Student: How does a binder grip a site that combines a strand's polar backbone, greasy side chains and an acidic residue on a nearby helix? Here the target is a phospholipase D family protein from the Citrobacter freundii complex, and the design is a 75-residue minibinder.

Target: MAASPEIRMAAYSFTSPVIAKALINAHRRGVDVRIVVDKGQNNNRYAVSTMNTVVNAGIPLRTNDQFLLHHDKYLCVDRISVETGSYNYSSSAFNKNSENSLVLYNAPDVTALYLAHWESRWTGGVDYIPNY

Starting binder: QYRPVLAKEIFDAGVDPEQPYLIFVAGLPLRARLREAFRNDDGDIVLRFLRTDDDNGTRIEMTLSDDDLVLRAVR

Here is the predicted structure of the unmutated complex.
Amino acid sequence: MAASPEIRMAAYSFTSPVIAKALINAHRRGVDVRIVVDKGQNNNRYAVSTMNTVVNAGIPLRTNDQFLLHHDKYLCVDRISVETGSYNYSSSAFNKNSENSLVLYNAPDVTALYLAHWESRWTGGVDYIPNY
Amino acid sequence: QYRPVLAKEIFDAGVDPEQPYLIFVAGLPLRARLREAFRNDDGDIVLRFLRTDDDNGTRIEMTLSDDDLVLRAVR
């Protein structure tokens, strides 16, 4: 009666080969991985390479250009856990001074709010077609 | 009853299991107690809380860069 394994990722910039590899490995284990990213920020060659790699591995990816989500980076796992950066401390941010992250484990109520936000970005997104 | 605090102030005060905290995540107020406070191998401050106002026992982990211990505090 366990929930199906899933990962839902929202990103502003998506250029990390390390993150892409981890998502592909999860996908190969049968995890339902879906990704939505900002359209405008991901039109450079590094981002295109990263997006091509995950989509060619079979991971659905969409781009969204309806909003600017410059600082929203989050990952929802199995509908019960969420990782996000700087969201809870965002009343003031200084670019080169600090990085922060927040991870909640066993938090279905908080994760549901992030998943609702994720779904809104996914629904308004456009399927990414690999570009060479 | 609850006052704003910086994560650095929480780290410097150390673990007091009786000290209540209020943490806002996605607009939700979460009541929690600090369980651990330490620096990881990268030198970041790590704060681990246990939520006290739900039935699930949500664990909350904050990791902050130790760039001169400057936090992104509300000004």
């Amino acid at each position: 009666m366990a929930a199906s394994p899933e990962i839902r990722m929202a990103a502003y910039s998506f250029t990390s080969p390390v993150i892409a590899k981890a998502l592909i490995n999860a996908h190969r284990r049968g995890v339902d991985v879906r990704i939505v990213v900002d359209k405008g920020q991901n039109n450079n060659r590094y981002a295109v390479s990263t997006m091509n790699t995950v989509v060619n591995a079979g991971i659905p990816l969409r781009t969204n250009d309806q909003f600017l989500l410059h600082h929203d980076k989050y990952l929802c796992v199995d509908r019960i856990s969420v990782e996000t950066g700087s969201y809870n401390y965002s009343s003031s941010a200084f670019n080169k001074n600090s990085e922060n992250s927040l991870v909640l484990y066993n938090a279905p109520d908080v994760t549901a709010l992030y998943l609702a936000h994720w779904e809104s970005r996914w629904t308004g997104g456009v399927d990414y077609i690999p570009n060479y | 009853q609850y006052r704003p605090v910086l994560a650095k102030e929480i780290f410097d005060a150390g673990v007091d299991p009786e000290q209540p905290y209020l943490i806002f995540v996605a607009g939700l107020p979460l009541r929690a107690r600090l369980r651990e406070a330490f620096r990881n191998d990268d030198g970041d401050i790590v704060l681990r809380f246990l939520r006290t106002d739900d039935d699930n026992g949500t664990r909350i982990e904050m990791t902050l860069s130790d760039d001169d211990l400057v936090l992104r505090a509300v000004r």

Tutor: All structures and binding effects here are computed, not measured. At the start, the backbones of binder R59, E61 and T63 hydrogen-bond to those of target Y105, V103 and S101, pairing strand with strand. Binder V25, A26, L28, L30, I60 and M62 cover a hydrophobic patch that includes target L102, L104, V110, L113 and Y114, while binder R51 forms a salt bridge with target D109. Each step is compared with the baseline, the best design so far.

Student: Is V25N/L30V expected to enhance or reduce affinity?

Tutor: It is expected to reduce it greatly, so the baseline stays. Binder V25 nestles against target L102, L104, V110 and Y114, and binder L30 also meets target V110. The variant cannot be placed reliably. A polar amide probably suits this greasy patch poorly, though shortening L30 may contribute.

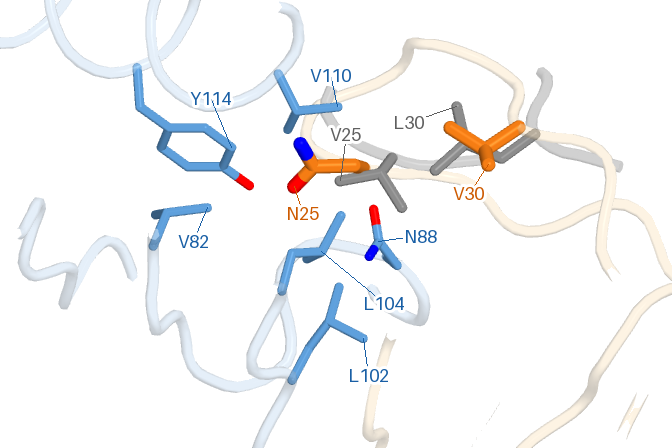
V25N/L30V is overlaid on the earlier pose, with old side chains in gray, new ones in orange, and target residues including L102, L104, V110 and Y114 in blue. In every panel, a dashed line is a polar contact in that particular model; the text follows the consensus of the predictions, so the two can differ.

Student: Does the L64I variant lose affinity for the target?

Tutor: No, it gains predicted affinity and becomes the baseline. Binder L64, on the pairing strand, grazes target N100; isoleucine grazes both E99 and N100, and the binder shifts position. Branching near the backbone often suits a strand, but such light contacts do not explain the gain.

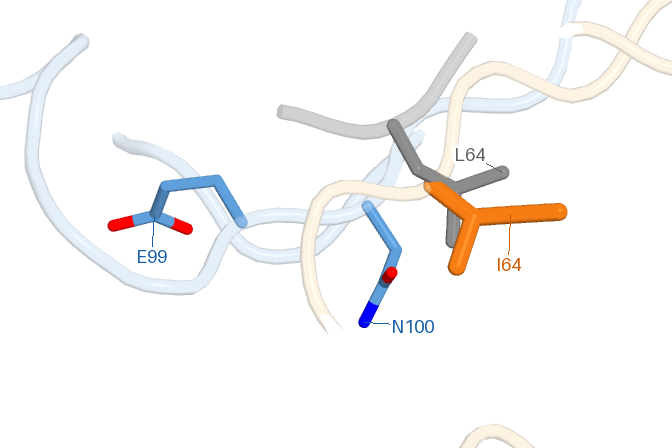
L64I is shown beside target E99 and N100.

Student: Does T63I retain, exceed or fall short of the baseline's binding?

Tutor: It falls short in the prediction and is set aside. Threonine and isoleucine make the same backbone hydrogen bond to target S101. The side chain gives up a hydroxyl for more hydrocarbon, but the contacts reveal no reason for the loss.

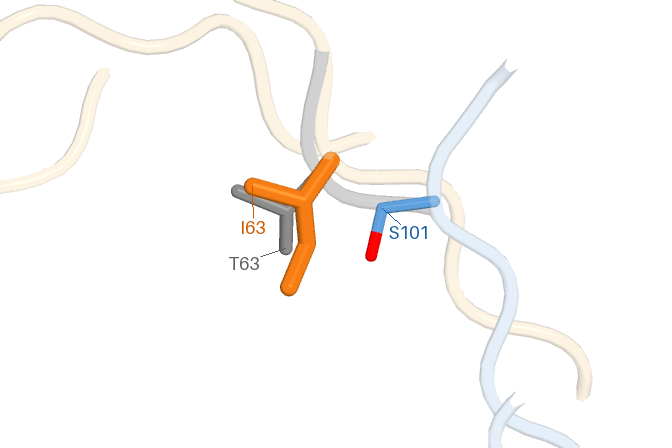
T63I is shown by target S101, with the old binder overlaid on the new pose.

Student: Does D54E impair binding?

Tutor: Yes, modelled binding is severely impaired, so D54 stays. This binder loop residue lies near the like charge of target D109, whereas the longer glutamate makes no lasting contact with the target. The charge is unchanged, and the size of the loss is unexplained.

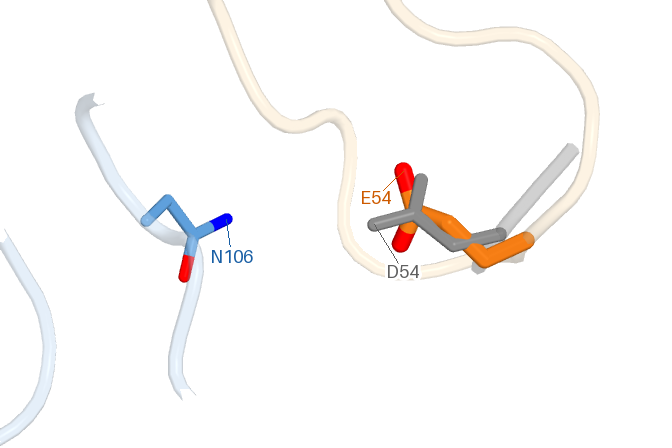
D54E is shown with target N106.

Student: Should we expect D66N to raise or lower affinity?

Tutor: Expect it to lower affinity sharply, leaving the baseline unchanged. Binder D66 sits in a loop, brushing target S98 and N100, and with asparagine no dependable bound arrangement emerges. The shapes are similar, so the negative charge may matter, although those faint contacts do not show how.

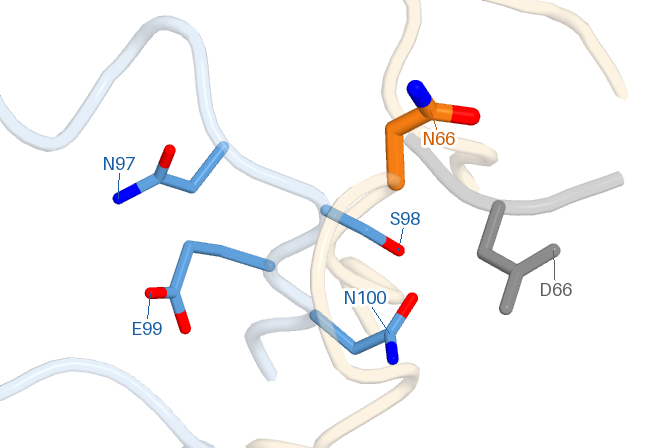
D66N is overlaid on the earlier pose near target N97, S98, E99 and N100.

Student: Does I60R cost the binder affinity?

Tutor: Yes, much of the predicted affinity is lost, and I60 is kept. From the binder's pairing strand it rests against target L104, while the arginine variant has no convincing placement. A long, charged side chain is probably hard to accommodate against that leucine.

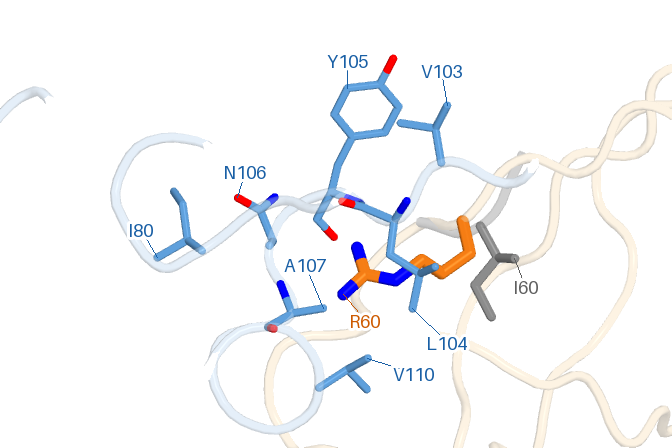
I60R is overlaid on the earlier pose near target V103, L104, Y105 and V110.

Student: Does R51Y/R59Q match, beat or trail the baseline?

Tutor: It trails far behind in computed binding and is dropped. Binder R51 supplies the salt bridge to target D109, and binder R59 lies against target Y105 while bonding to its backbone. The variant's contacts are uncertain. Losing the salt bridge is a plausible cause, but both arginines go together, so neither can be singled out.

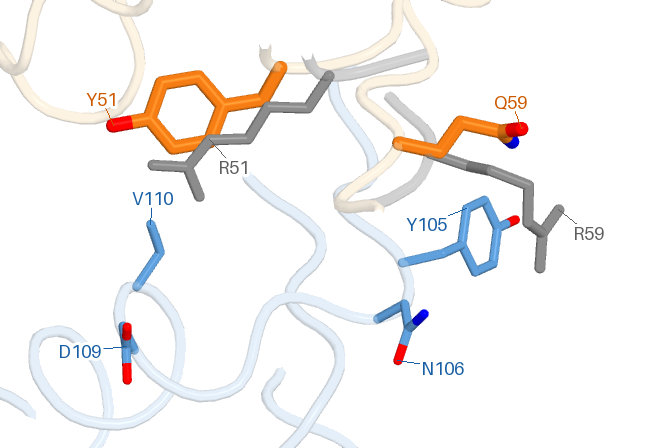
R51Y/R59Q is shown with target Y105, N106, D109 and V110.

Student: Is binding impaired by R51Y/D54E/T58E?

Tutor: Yes, it is predicted to be badly impaired, and the baseline holds. Binder loop residue T58 contacts target L104, N106 and A107 and hydrogen-bonds to the N106 backbone. The variant, whose position is unresolved, adds an acid there and removes the binder's R51 partner for target D109. Charge may be the trouble, but D54E is already very damaging alone.

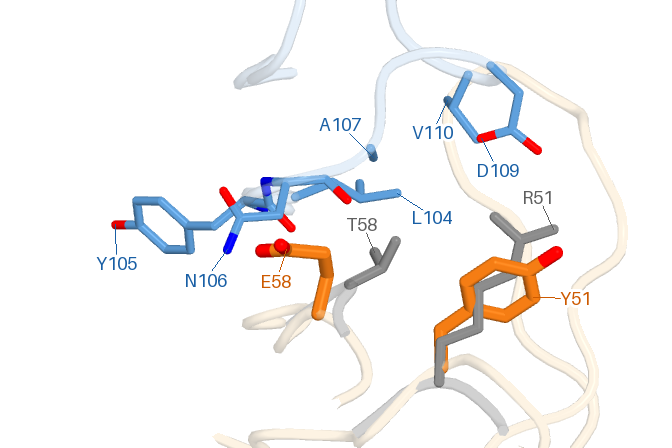
R51Y and T58E are overlaid on the earlier pose near target L104, N106, A107 and D109.

Student: Is N56Y/L69A expected to be affinity-enhancing or affinity-reducing?

Tutor: It is expected to be enhancing, and both loop substitutions join the baseline. Binder N56 leans on target P108; tyrosine also reaches target D109 and makes a backbone hydrogen bond to target N106. Binder L69 rests on target N100, whereas the small alanine only skims target Y89 and S90. As the pose shifts, binder V25 gains contact with target V110 and binder I64 with target N100, while binder S65 loses its hydrogen bond to the target's E99 backbone. This step alone cannot divide the credit.

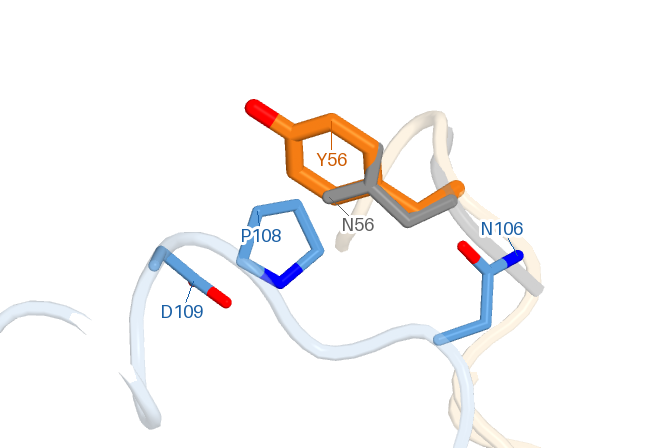
N56Y is shown by target N106, P108 and D109, with the old binder overlaid on the new pose.

Student: Does the reversal Y56N lose affinity?

Tutor: No, predicted affinity is roughly preserved, and the baseline keeps Y56. Asparagine still meets target P108 but gives up the N106 bond and the D109 contact. Those extras appear dispensable, which points to L69A as the likelier source of the previous gain.

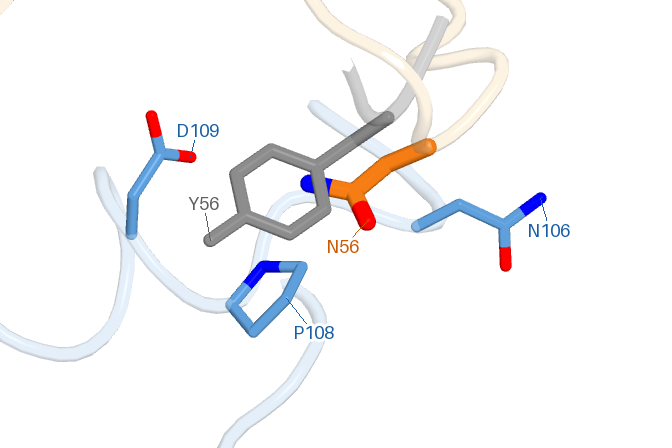
Y56N is shown with target N106, P108 and D109.

Student: Does I64L retain, exceed or fall short of the baseline's binding?

Tutor: It retains about the same modelled binding, so I64 stays. Leucine touches target N100 more lightly than isoleucine does, and binder M62 loses contact with target L102. Isoleucine's earlier advantage seems to depend on the surrounding sequence or pose.

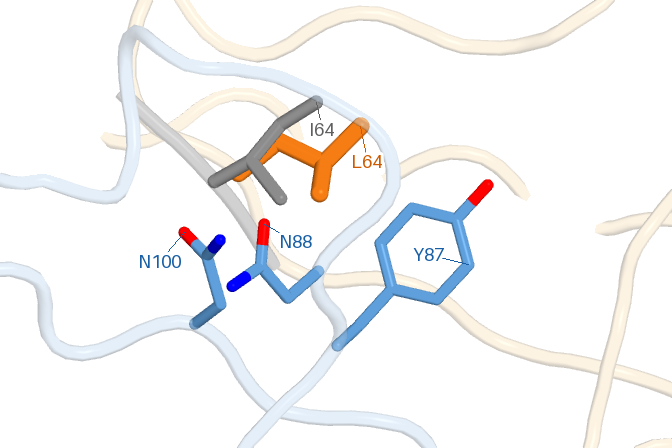
I64L is shown with target Y87, N88 and N100.

Student: Does F24P/P29A/T63I impair binding?

Tutor: No, it improves predicted binding and becomes the baseline. Binder F24 hardly reaches target Y87, whereas proline settles against target Y89. Binder position 29 has no persistent target contact before or after, and binder I63 keeps the backbone bond to target S101. The pose moves, and binder V25 leaves target V110. Proline against an aromatic ring may help, or moving a proline from one strand to another may reshape the binder. Since T63I alone hurts an earlier baseline, its companions probably offset or alter its effect.

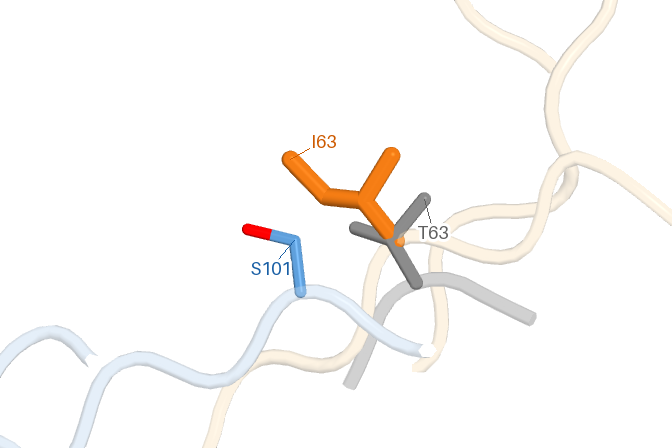
T63I is shown beside target S101.

Student: Is Y56F/M62A expected to strengthen or weaken binding?

Tutor: It is expected to weaken it greatly and is not kept. Binder F56 preserves tyrosine's contacts with target N106, P108 and D109. Binder M62, however, presses on target L102, and alanine only grazes S101 and L102. Lost hydrophobic packing is the likelier cause, though it is not isolated. A new backbone bond from binder S65 to target E99 does not rescue the variant.

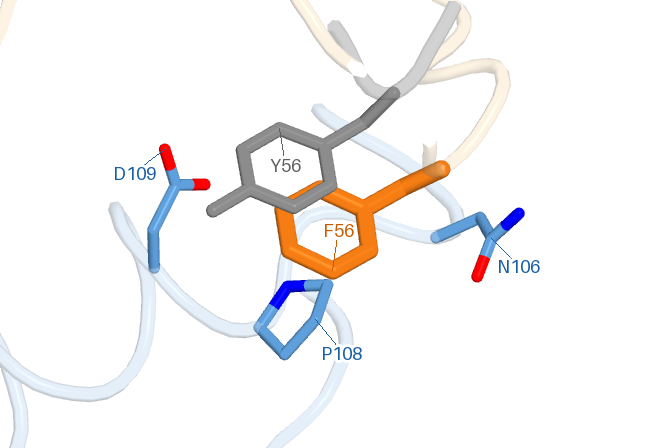
Y56F is shown with target N106, P108 and D109.

Student: Does the L30F/T58L variant lose affinity?

Tutor: Yes, the computed loss is large, and the baseline stands. Binder L30 now only brushes target L104 and V110, while binder T58 fits against target L104 and A107 and bonds to the N106 backbone. The variant has no trustworthy pose. Both replacements are bulkier and leucine lacks a hydroxyl, so crowding or a lost hydrogen bond could be responsible.

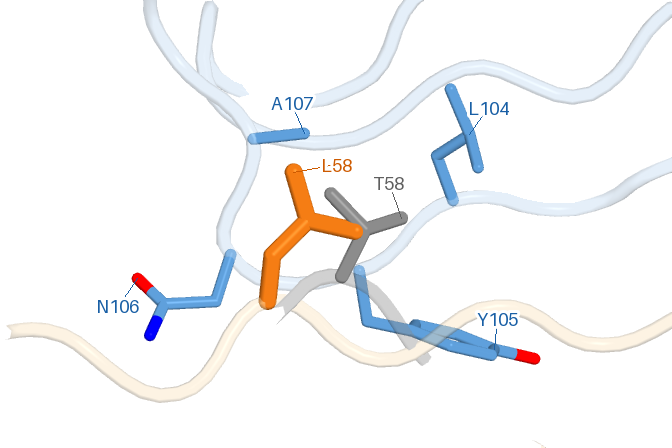
T58L is shown with target L104, Y105, N106 and A107.

Student: Does I60V/V70N equal, surpass or fall below the baseline?

Tutor: Its predicted binding falls below, so neither substitution is carried forward. Binder V60 keeps isoleucine's contact with target L104 and adds L102, and binder S65 gains a backbone bond to target E99. Binder position 70 has no stable target contact either way. These contacts do not explain the loss; asparagine may suit the binder's own strand less well than valine.

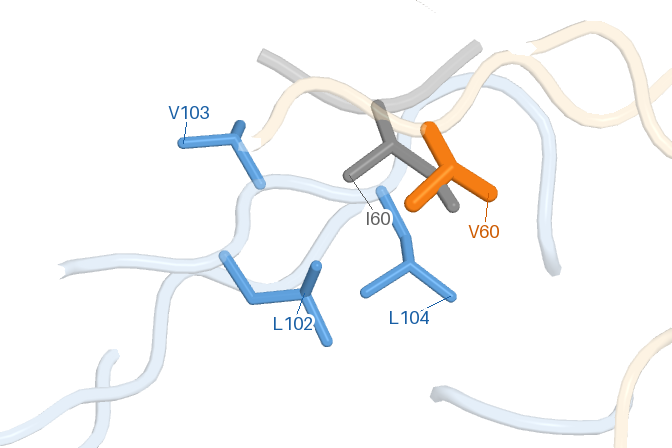
I60V is shown with target L102, V103 and L104.

Student: Does A26I/L30Y/E61M harm binding?

Tutor: Yes, modelled binding suffers heavily, and the baseline is unchanged. Binder A26 touches target L113 and Y114, but isoleucine keeps only Y114. Binder Y30 sits more firmly than leucine on target L104 and V110, and binder M61 adds packing to the existing backbone bond with target V103. Binder S65 and D66 gain hydrogen bonds to target E99 and S98. Yet binder V25 loses target Y114, and binder T58 loses target L104. The added bulk may displace better contacts than it creates.

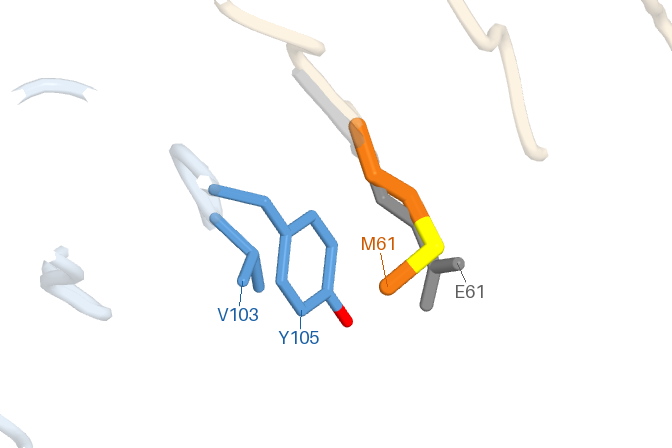
E61M is shown with target V103 and Y105.

Student: Is P24E/N40D/Y56N expected to enhance or reduce affinity?

Tutor: It is expected to reduce it, so it is set aside. Binder E24 loses proline's contact with target Y89, and binder position 40 has no steady partner on the target in either form. Binder N56 keeps target N106 and P108 but loses D109. Binder V25 regains target V110, while binder D54 approaches the like charge of target D109. Since Y56N alone is neutral earlier, the lost proline contact or the extra negative charge seems more likely to blame.

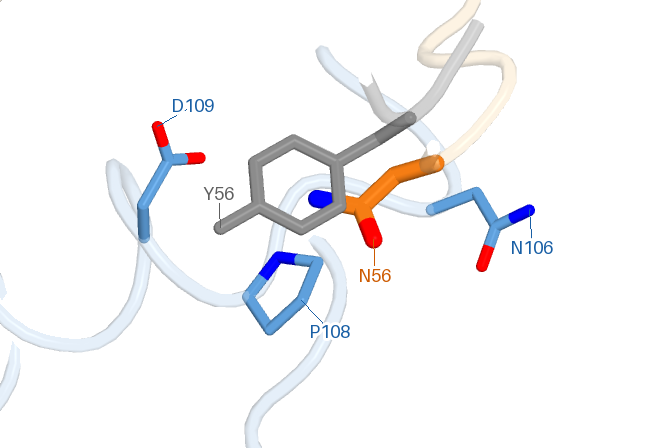
Y56N is shown beside target N106, P108 and D109.

Student: Which design comes out best overall?

Tutor: The one carrying F24P/P29A/N56Y/T63I/L64I/L69A. It is predicted to bind far better than the start, with a confidently modelled interface.

Its sequence is: QYRPVLAKEIFDAGVDPEQPYLIPVAGLALRARLREAFRNDDGDIVLRFLRTDDDYGTRIEMIISDDDAVLRAVR

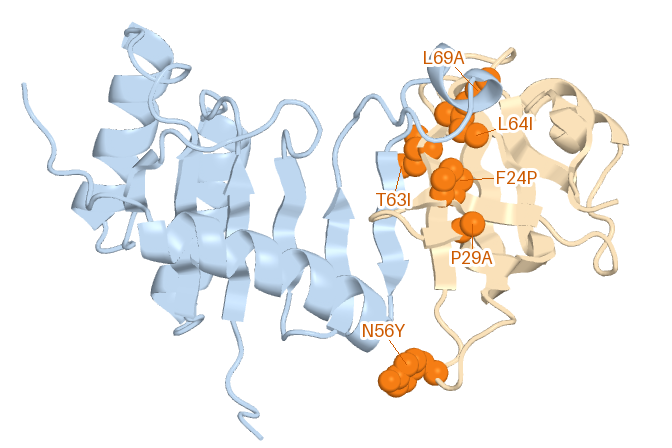
The whole final complex is shown with the target in pale blue, the binder in pale orange, and side chains that differ from the start as orange spheres.

Student: What does this target want from a binder?

Tutor: The predictions favor a strand whose backbone, at binder positions 59, 61 and 63, pairs with target Y105, V103 and S101. Beside it they favor nonpolar side chains of fitting size: binder V25, A26, L28, I60 and M62 over target L102, L104, L113 and Y114. Around that core, the best design sets binder P24 on target Y89, the small hydroxyl-bearing T58 by the target's N106 backbone, and the positive R51 against target D109. Binder position 56 appears to accept tyrosine or asparagine, and a small residue seems helpful at 69.

The predictions disfavor variants that put polar or charged groups on the hydrophobic patch, trim binder M62, remove R51, or add bulk at binder positions 26, 30 and 58, although most of that evidence comes from combined substitutions. They also favor keeping the binder's loop aspartates, D54 and D66, where even conservative substitutions carry a large predicted cost despite little contact with the target.